Designing an antibody Fv against a bacterial FeoA-like protein

The starting design is an antibody Fv, a heavy and a light variable domain, with no well-defined way of sitting on its target, a bacterial ferrous iron transporter FeoA-like domain-containing protein. Nothing here is measured: structures and binding effects alike are computational predictions.

Target sequence: MSGYQNKKMRLSQLKVGSKGIVKEFTDLEMSIKLMEMGCLPGEEVKVERIAPMGDPIAINVAGYQLSLRMREASTIILL

Starting design: VH: QITLKESGPTLVKPTQTLTLTCTFSGFSLEEPIVSDSWIRQPPGKALEWLALINDEDEKFNNPSLKSRLTVTKDTSKNQVVLTMTNMDPVDTATYYCARWTNRTKTSYWGQGTLVTVSS VL: DIQMTQSPSSLSTSVGDRVTITCRASQGINSYVAWYQQKPGKAPKLLIYEASISQSGVASRFSGSGSGTDFTFTISSLQPEDVATYFCQQYGEDDVTFGQGTKLEIK

Here is the predicted structure of the unmutated complex.
């Protein structure tokens, strides 16, 4: 059971090679786009690489690769 | 306000190794998601990116220069160092360091240092 | 690696004219293009990032557009202080590459 929620991990905070589970989103309109791309609550995401300038980031979700801006990744909260 | 300053030799002989240091001063040491680059520009010619190191020590080198380039950082001294081996007269250029801060979408450049490679 | 083909290589025009510079990427890079201004003897200055977003403090006459492979930089009304060399830069993949530059002069 998740307890006290003062610190929330966001996808933008994962290091290359790390995994997380999508919990929820901070932005309603962005969440529609992200879910259409396959970033659904409960899905495992892995950060595969970060481009040299910090954008885009490449993630693996449901077996395929997506490119996100860092701002988009920052709206995804992980378990 | 952050400032960057390139330092190192201005004259290098062919085959020698060039070591340049970029020293950062001013703002925030723990800025997340930063990318530090070395870029060169031969006199009157285009910019050429050389190497980059990010805040997680991931390194990227221009593939056309193969393994001639090493980039490292020393957080305790606020420095990023470029080492370039086997210098040749065609490597004569102004060498810049630059920082990209992804959070604020801001680019900072040093003033550059001219490195001449000749006998 | 990704090549950026920038044109024209030089351009001479009059104060008040509209200036257009283009870059074409050898493969799709979404909107990960920046435009820089470089005056003689100076380091480059970032004007536009992410194809169309102006850096803070950049005059409104500078703009960018494009996505995919084709990108355009525009000066809506050329001013004397805009004499410089302009470079595009891609940063959408594992390497960073610059265009060859466009030298802009006043007639």
């Amino acid at each position: 059971m998740s307890g006290y929620q003062n610190k929330k991990m966001r996808l933008s905070q994962l290091k290359v090679g790390s995994k997380g589970i999508v919990k929820e989103f901070t932005d309603l309109e962005m969440s529609i786009k992200l879910m259409e791309m396959g970033c659904l609550p409960g899905e495992e995401v892995k950060v595969e690489r970060i481009a040299p300038m910090g954008d885009p980031i490449a993630i693996n979700v449901a077996g395929y690769q997506l490119s996100l801006r860092m701002r988009e990744a920052s709206t995804i909260i992980l378990l | 306000q952050i400032t960057l300053k390139e330092s190192g030799p201005t004259l290098v002989k062919p085959t020698q190794t060039l070591t340049l240091t970029c020293t950062f001063s001013g703002f925030s040491l723990e800025e997340p998601i930063v990318s530090d680059s070395w870029i060169r520009q031969p006199p009157g010619k285009a910019l050429e990116w050389l190497a980059l190191i990010n805040d997680e020590d991931e390194k990227f080198n221009n593939p056309s220069l193969k393994s001639r380039l090493t980039v490292t950082k020393d957080t305790s001294k606020n420095q990023v160092v470029l080492t370039m081996t086997n210098m040749d007269p065609v490597d004569t250029a102004t060498y810049y360091c630059a920082r990209w801060t992804n959070r604020t979408k801001t680019s900072y450049w040093g003033q550059g240092t001219l490195v001449t490679v000749s006998s | 690696d990704i090549q950026m083909t920038q044109s024209p290589s030089s351009l001479s025009t009059s104060v008040g004219d509209r200036v257009t510079i283009t870059c074409r990427a050898s493969q799709g890079i979404n909107s990960y293009v920046a435009w820089y201004q470089q005056k003689p003897g100076k380091a480059p200055k970032l004007l536009i990032y992410e194809a169309s977003i102006s850096q803070s403090g950049v005059a409104s006459r500078f703009s960018g557009s494009g996505s995919g492979t084709d990108f355009t930089f525009t000066i809506s009304s050329l001013q004397p202080e805009d004499v410089a060399t302009y470079f595009c830069q891609q940063y959408g993949e594992d390497d960073v590459t610059f265009g060859q530059g466009t030298k802009l002069e006043i007639k």

Numbering is sequential along each chain, not by an antibody scheme. Binder residues are marked heavy or light. Each variant is made from the best design so far, called the reference, and compared with it.

1. Heavy W100F is expected to reduce affinity. This CDR-H3 position stays aromatic but loses ring area and the indole NH, a hydrogen-bond donor. Either could matter, but neither design docks reliably enough to identify a lost contact. The starting design remains the reference.

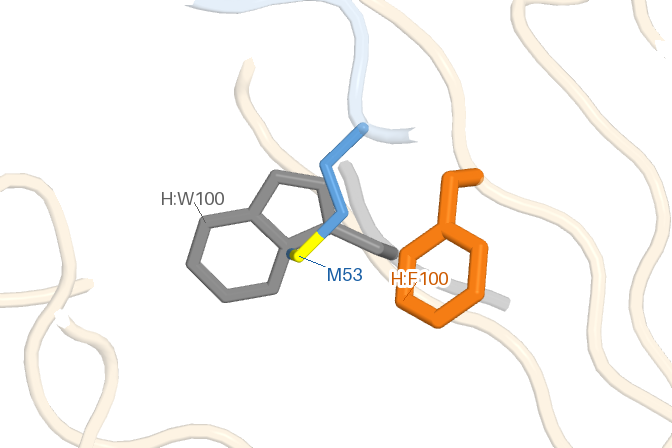
Heavy W100F beside target M53, with the old side chain gray, the new one orange and the target blue, as in all close-ups. The close-ups each come from a single predicted structure, whose polar contacts are dashed; some don't hold up in repeat predictions, and the text doesn't count them.

2. With heavy S35R + light Y32F, predicted affinity decreases. A small polar residue in CDR-H1 becomes long and positively charged, while a CDR-L1 ring loses its hydroxyl. The docking is uncertain and the effects cannot be separated here. Neither edit is kept.

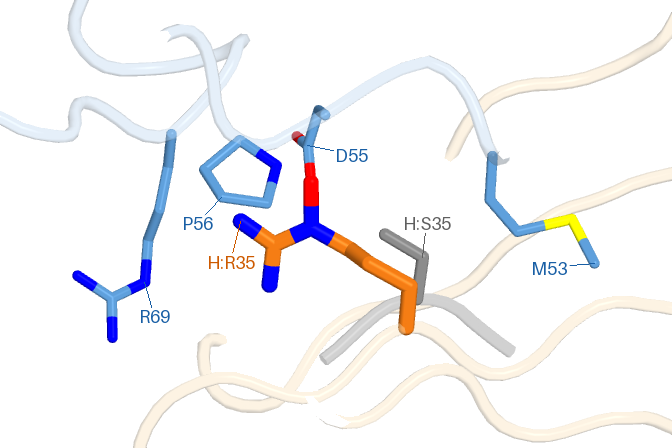
Heavy S35R with target M53, D55, P56 and R69, the old binder superimposed on the new pose.

3. Heavy R103D + light G92F lowers predicted affinity. The pair reverses a charge in CDR-H3 and replaces a flexible CDR-L3 glycine with a bulky ring. There are no dependable contacts to show which is responsible, and the reference stands.

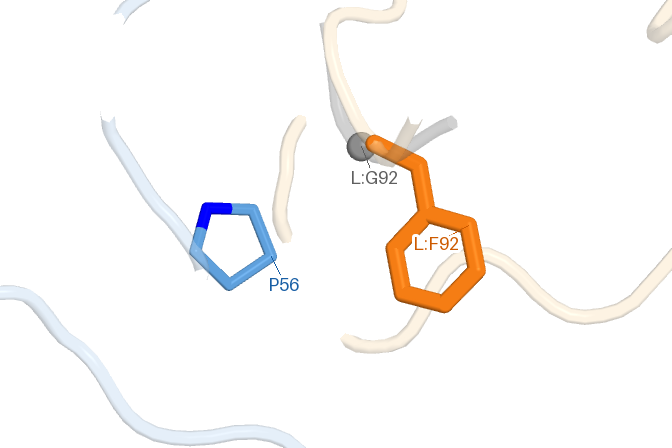
Light G92F beside target P56.

4. Light S31T leaves predicted binding essentially unchanged. Threonine keeps the hydroxyl at this CDR-L1 position and adds a methyl group, which seems to be tolerated. The Fv still has no settled orientation, and the edit is not adopted.

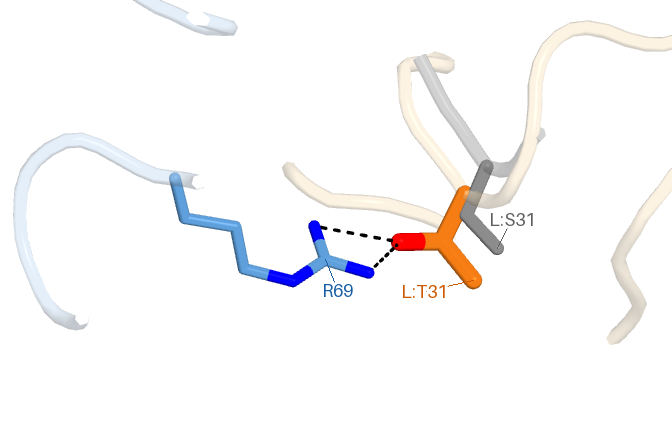
Light S31T beside target R69.

5. For heavy S35R + light S31T, predicted binding is reduced. Since the threonine alone is neutral, the arginine is the likely cause. Its bulk or charge may be hard to accommodate, though the docking is too uncertain to say where. The pair is dropped.

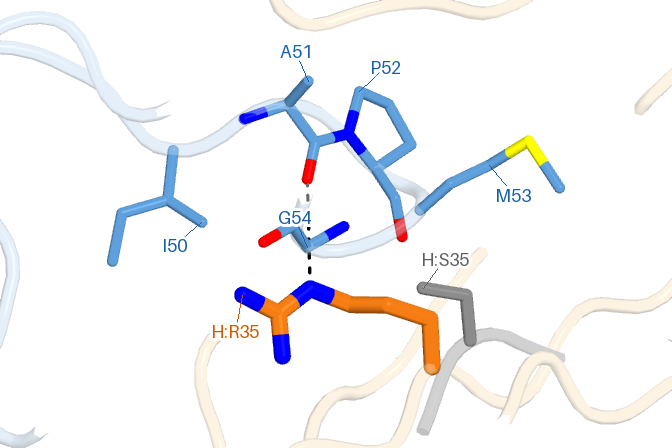
Heavy S35R with target I50, A51, P52, M53 and G54.

6. Heavy N102K is expected to reduce affinity. In CDR-H3, a compact amide that both donates and accepts hydrogen bonds gives way to a longer, cationic side chain. That suggests a preference for the amide, although no partner can be assigned, and asparagine stays.

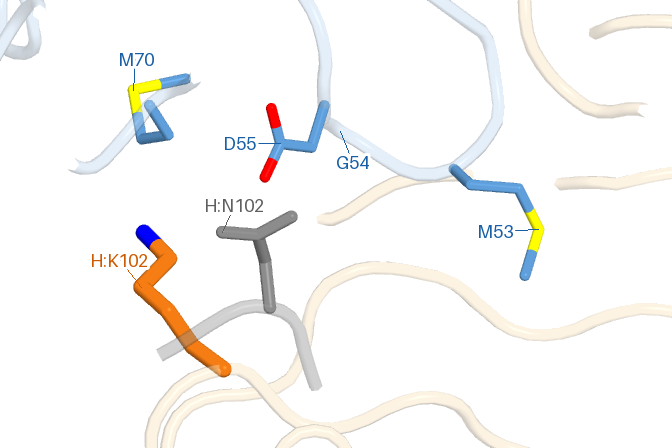
Heavy N102K with target M53, G54, D55 and M70.

7. Predicted affinity decreases with heavy I33L. The CDR-H1 side chain keeps its size and hydrophobicity but branches farther from the backbone, so local shape may matter. No trustworthy contacts explain the loss, and isoleucine is retained.

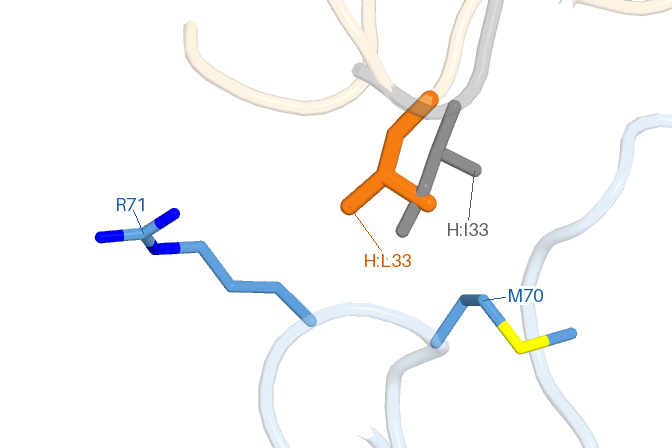
Heavy I33L with target M70 and R71, the old binder superimposed on the new pose.

8. Heavy F60L + light D95E reduces predicted binding. CDR-H2 loses an aromatic ring, and an acidic side chain in CDR-L3 grows by a methylene. With the complex still poorly defined, either could carry the cost, and both are discarded.

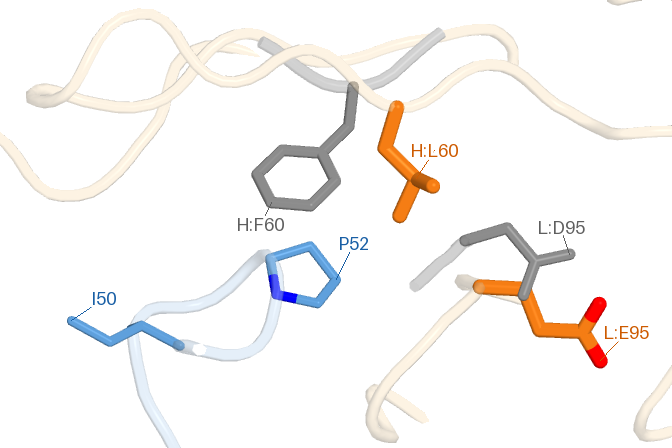
Heavy F60L + light D95E with target I50 and P52.

9. With heavy N102V + light S54L, predicted affinity decreases. Both edits replace polar side chains with hydrocarbon, in CDR-H3 and CDR-L2 respectively. Lost hydrogen bonding is plausible but cannot be traced without a reliable pose. The starting design is still the reference.

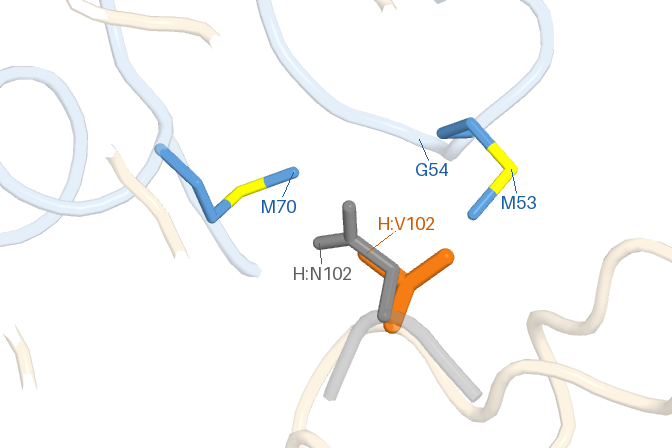
Heavy N102V with target M53, G54 and M70, the old binder superimposed on the new pose.

10. Heavy D55W + light Y91H + light G92F is expected to enhance affinity, and the Fv now takes a defined position. Heavy W55 in CDR-H2 lies against target I50, G54 and M70. In CDR-L3, light H91 rests on target M53 and hydrogen-bonds to the backbone of target D55, while light F92 covers target P56. The added rings plausibly suit this largely nonpolar loop and its surroundings, though no edit can take individual credit. This variant becomes the reference.

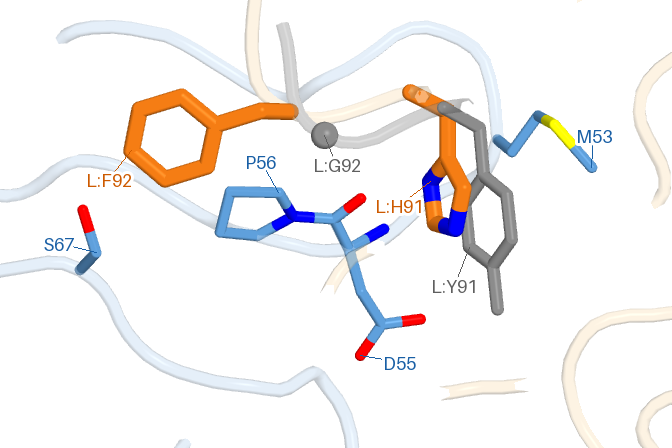
Light Y91H + light G92F with target M53, D55, P56 and S67.

11. Heavy S35R on its own sharply reduces predicted binding. In the reference, the serine hydrogen-bonds to the backbone of target P52; with arginine, the defined pose is lost. A site that close to the target backbone probably has no room for a long, charged side chain, which also fits variants 2 and 5. Serine stays.

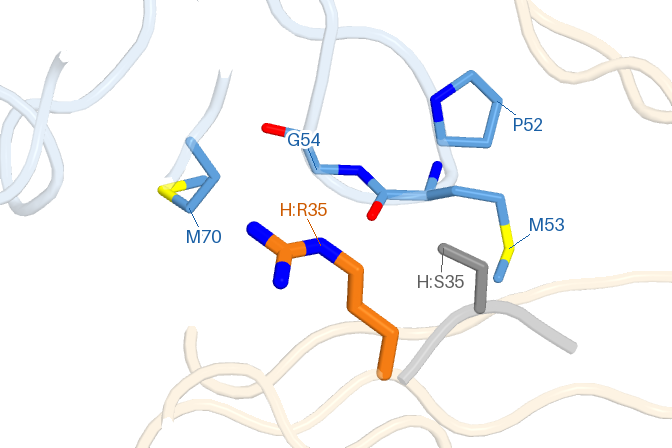
Heavy S35R with target P52, M53, G54 and M70.

12. Heavy N102V + light F92L lowers predicted affinity, and the docking becomes uncertain. Heavy N102 hydrogen-bonds to target D55 and the backbone of target M53, which a valine side chain cannot do. Leucine may also cover target P56 less well than the ring of light F92. Either loss could account for the result, and neither edit is kept.

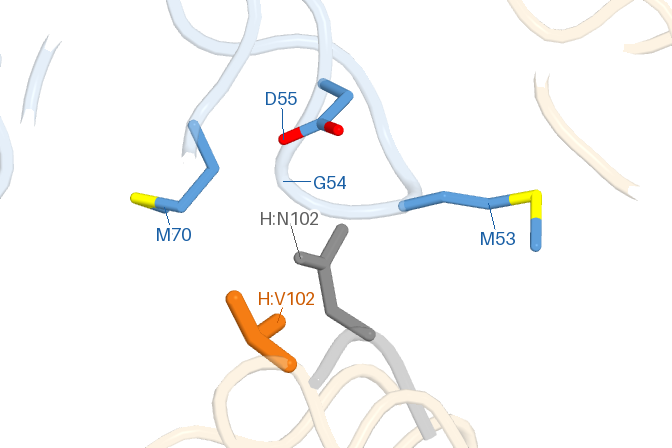
Heavy N102V with target M53, G54, D55 and M70.

13. For heavy I33V + heavy W100F + light Y32V, predicted affinity decreases steeply, and no dependable pose remains. In the reference, heavy I33 only grazes target M70, whereas heavy W100 presses against target M53 and hydrogen-bonds to its backbone, and light Y32 lies across target D55, P56 and R69. Shrinking the aromatics is the likelier cause, in line with variant 1, but the effects are not separated. The reference stands.

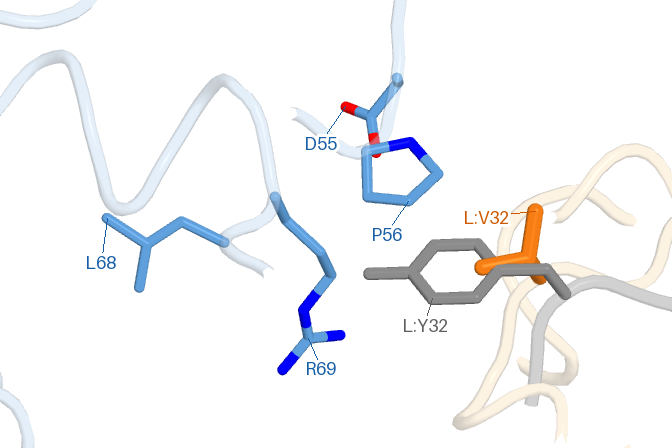
Light Y32V with target D55, P56, L68 and R69.

14. With light Y32F alone, predicted binding is about the same. Phenylalanine keeps the packing against target D55, P56 and R69, suggesting that the ring matters more than the hydroxyl. Elsewhere, heavy W55 loses contact with target M70 at no evident cost. Tyrosine is retained.

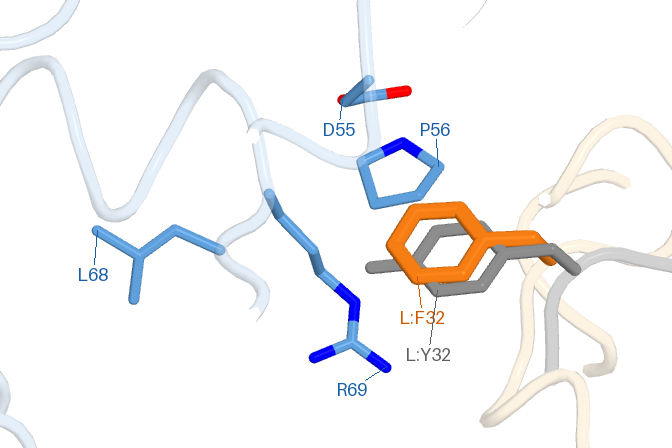
Light Y32F with target D55, P56, L68 and R69.

15. Light E93G increases predicted affinity substantially. The CDR-L3 glutamate only brushes target A51 and P52, and glycine makes similarly slight contact with those residues and target R49. Next door, however, the backbone of light F92 gains a hydrogen bond to target R49, perhaps because glycine lets the loop adjust. The gain comes despite the loss of a salt bridge between heavy E56 and target K15. This is the new reference.

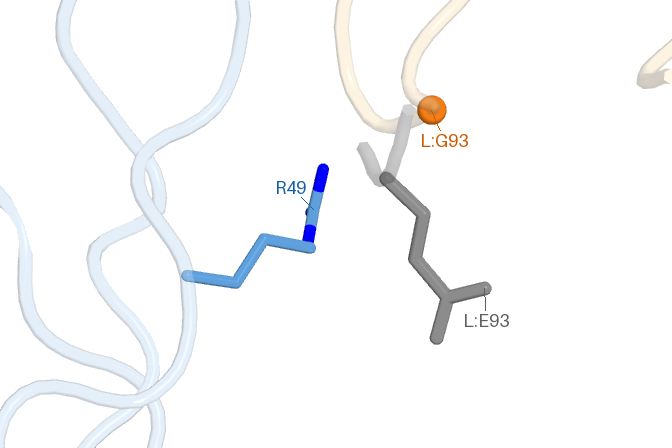
Light E93G beside target R49.

16. Light H91Y, a return to the starting residue, leaves predicted binding effectively unchanged. Either ring sits against target M53, and light V96 picks up packing with target P52 and M53 without a net benefit. This hints that the gain in variant 10 owes more to its other edits, although the background now differs. Histidine stays.

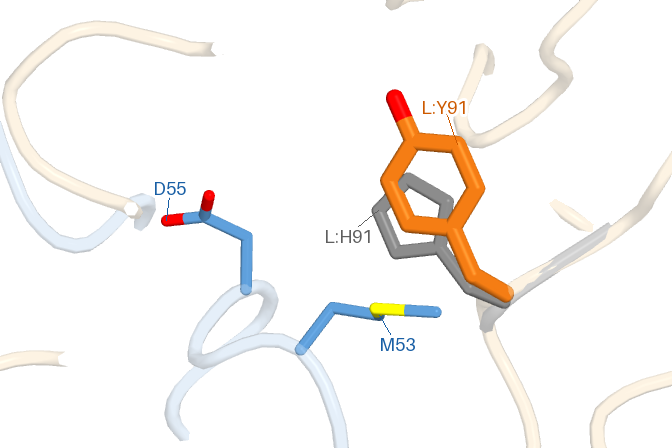
Light H91Y with target M53 and D55.

17. Predicted affinity holds roughly steady with light N30D. The CDR-L1 asparagine hydrogen-bonds to target R69, while aspartate makes only marginal contact. Attraction between opposite charges may offset the lost bond, or the bond may contribute little. The edit is not carried forward.

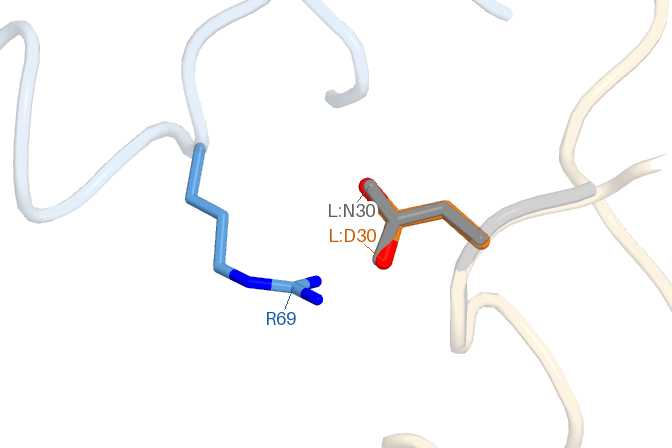
Light N30D beside target R69.

18. With light S31T + light Q89L, predicted binding is improved. Light T31 hydrogen-bonds to target R69 as the serine does, and light position 89 in CDR-L3 only skims target M53 with either side chain. Direct contacts therefore explain little, but light V96 gains packing against target P52, possibly through a small shift in CDR-L3. Light S31T is neutral in variant 4, but on a different background, so leucine cannot take sole credit. Both edits are kept.

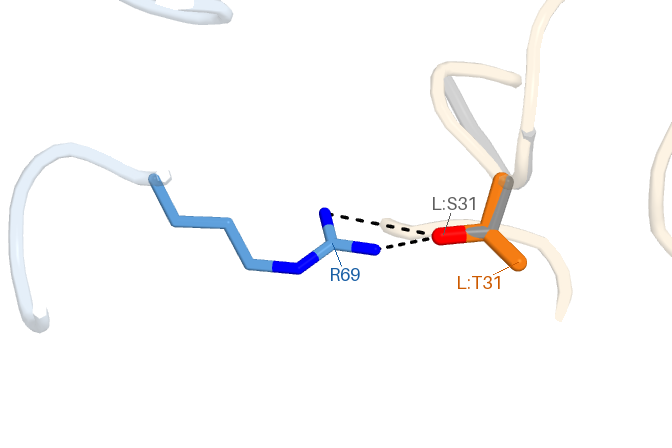
Light S31T beside target R69.

Variant 18 is the best design overall, with predicted binding greatly improved over the start and an interface modelled with moderate confidence. It carries heavy D55W + light S31T + light Q89L + light Y91H + light G92F + light E93G.

Final design: VH: QITLKESGPTLVKPTQTLTLTCTFSGFSLEEPIVSDSWIRQPPGKALEWLALINWEDEKFNNPSLKSRLTVTKDTSKNQVVLTMTNMDPVDTATYYCARWTNRTKTSYWGQGTLVTVSS VL: DIQMTQSPSSLSTSVGDRVTITCRASQGINTYVAWYQQKPGKAPKLLIYEASISQSGVASRFSGSGSGTDFTFTISSLQPEDVATYFCLQHFGDDVTFGQGTKLEIK

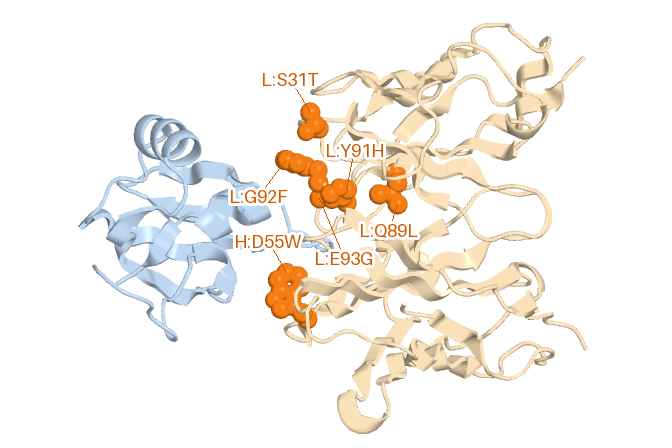
The whole final complex, with the target pale blue, the binder pale orange and side chains that differ from the start as orange spheres.

The predictions favor a binder that surrounds the target loop from P52 to P56 with aromatic and nonpolar side chains. Heavy L52, heavy F60 and light V96 meet target P52; heavy W100 and light H91 meet target M53; heavy W55 covers target G54 and M70; and light Y32 and F92 lie against target P56. Tryptophan is preferred to phenylalanine at heavy 100, whereas light 32 accepts tyrosine or phenylalanine and light 91 histidine or tyrosine. The loop's backbone appears to want closely fitted hydrogen-bond partners, supplied by the small, polar heavy S35 and N102 along with heavy W100.

Around this core, polar and acidic groups meet the target's arginines: light N30 and T31 at target R69, light E50 at target R71, and light D94 and the light F92 backbone at target R49. Glycine is strongly favored over glutamate at light 93, apparently because it helps that backbone contact form, while an added acid at light 30 brings no predicted gain. The predictions argue against arginine at heavy 35, lysine at heavy 102 and leucine at heavy 33 and, less certainly because those edits come in combinations, against replacing heavy N102 or the interface rings with aliphatic side chains.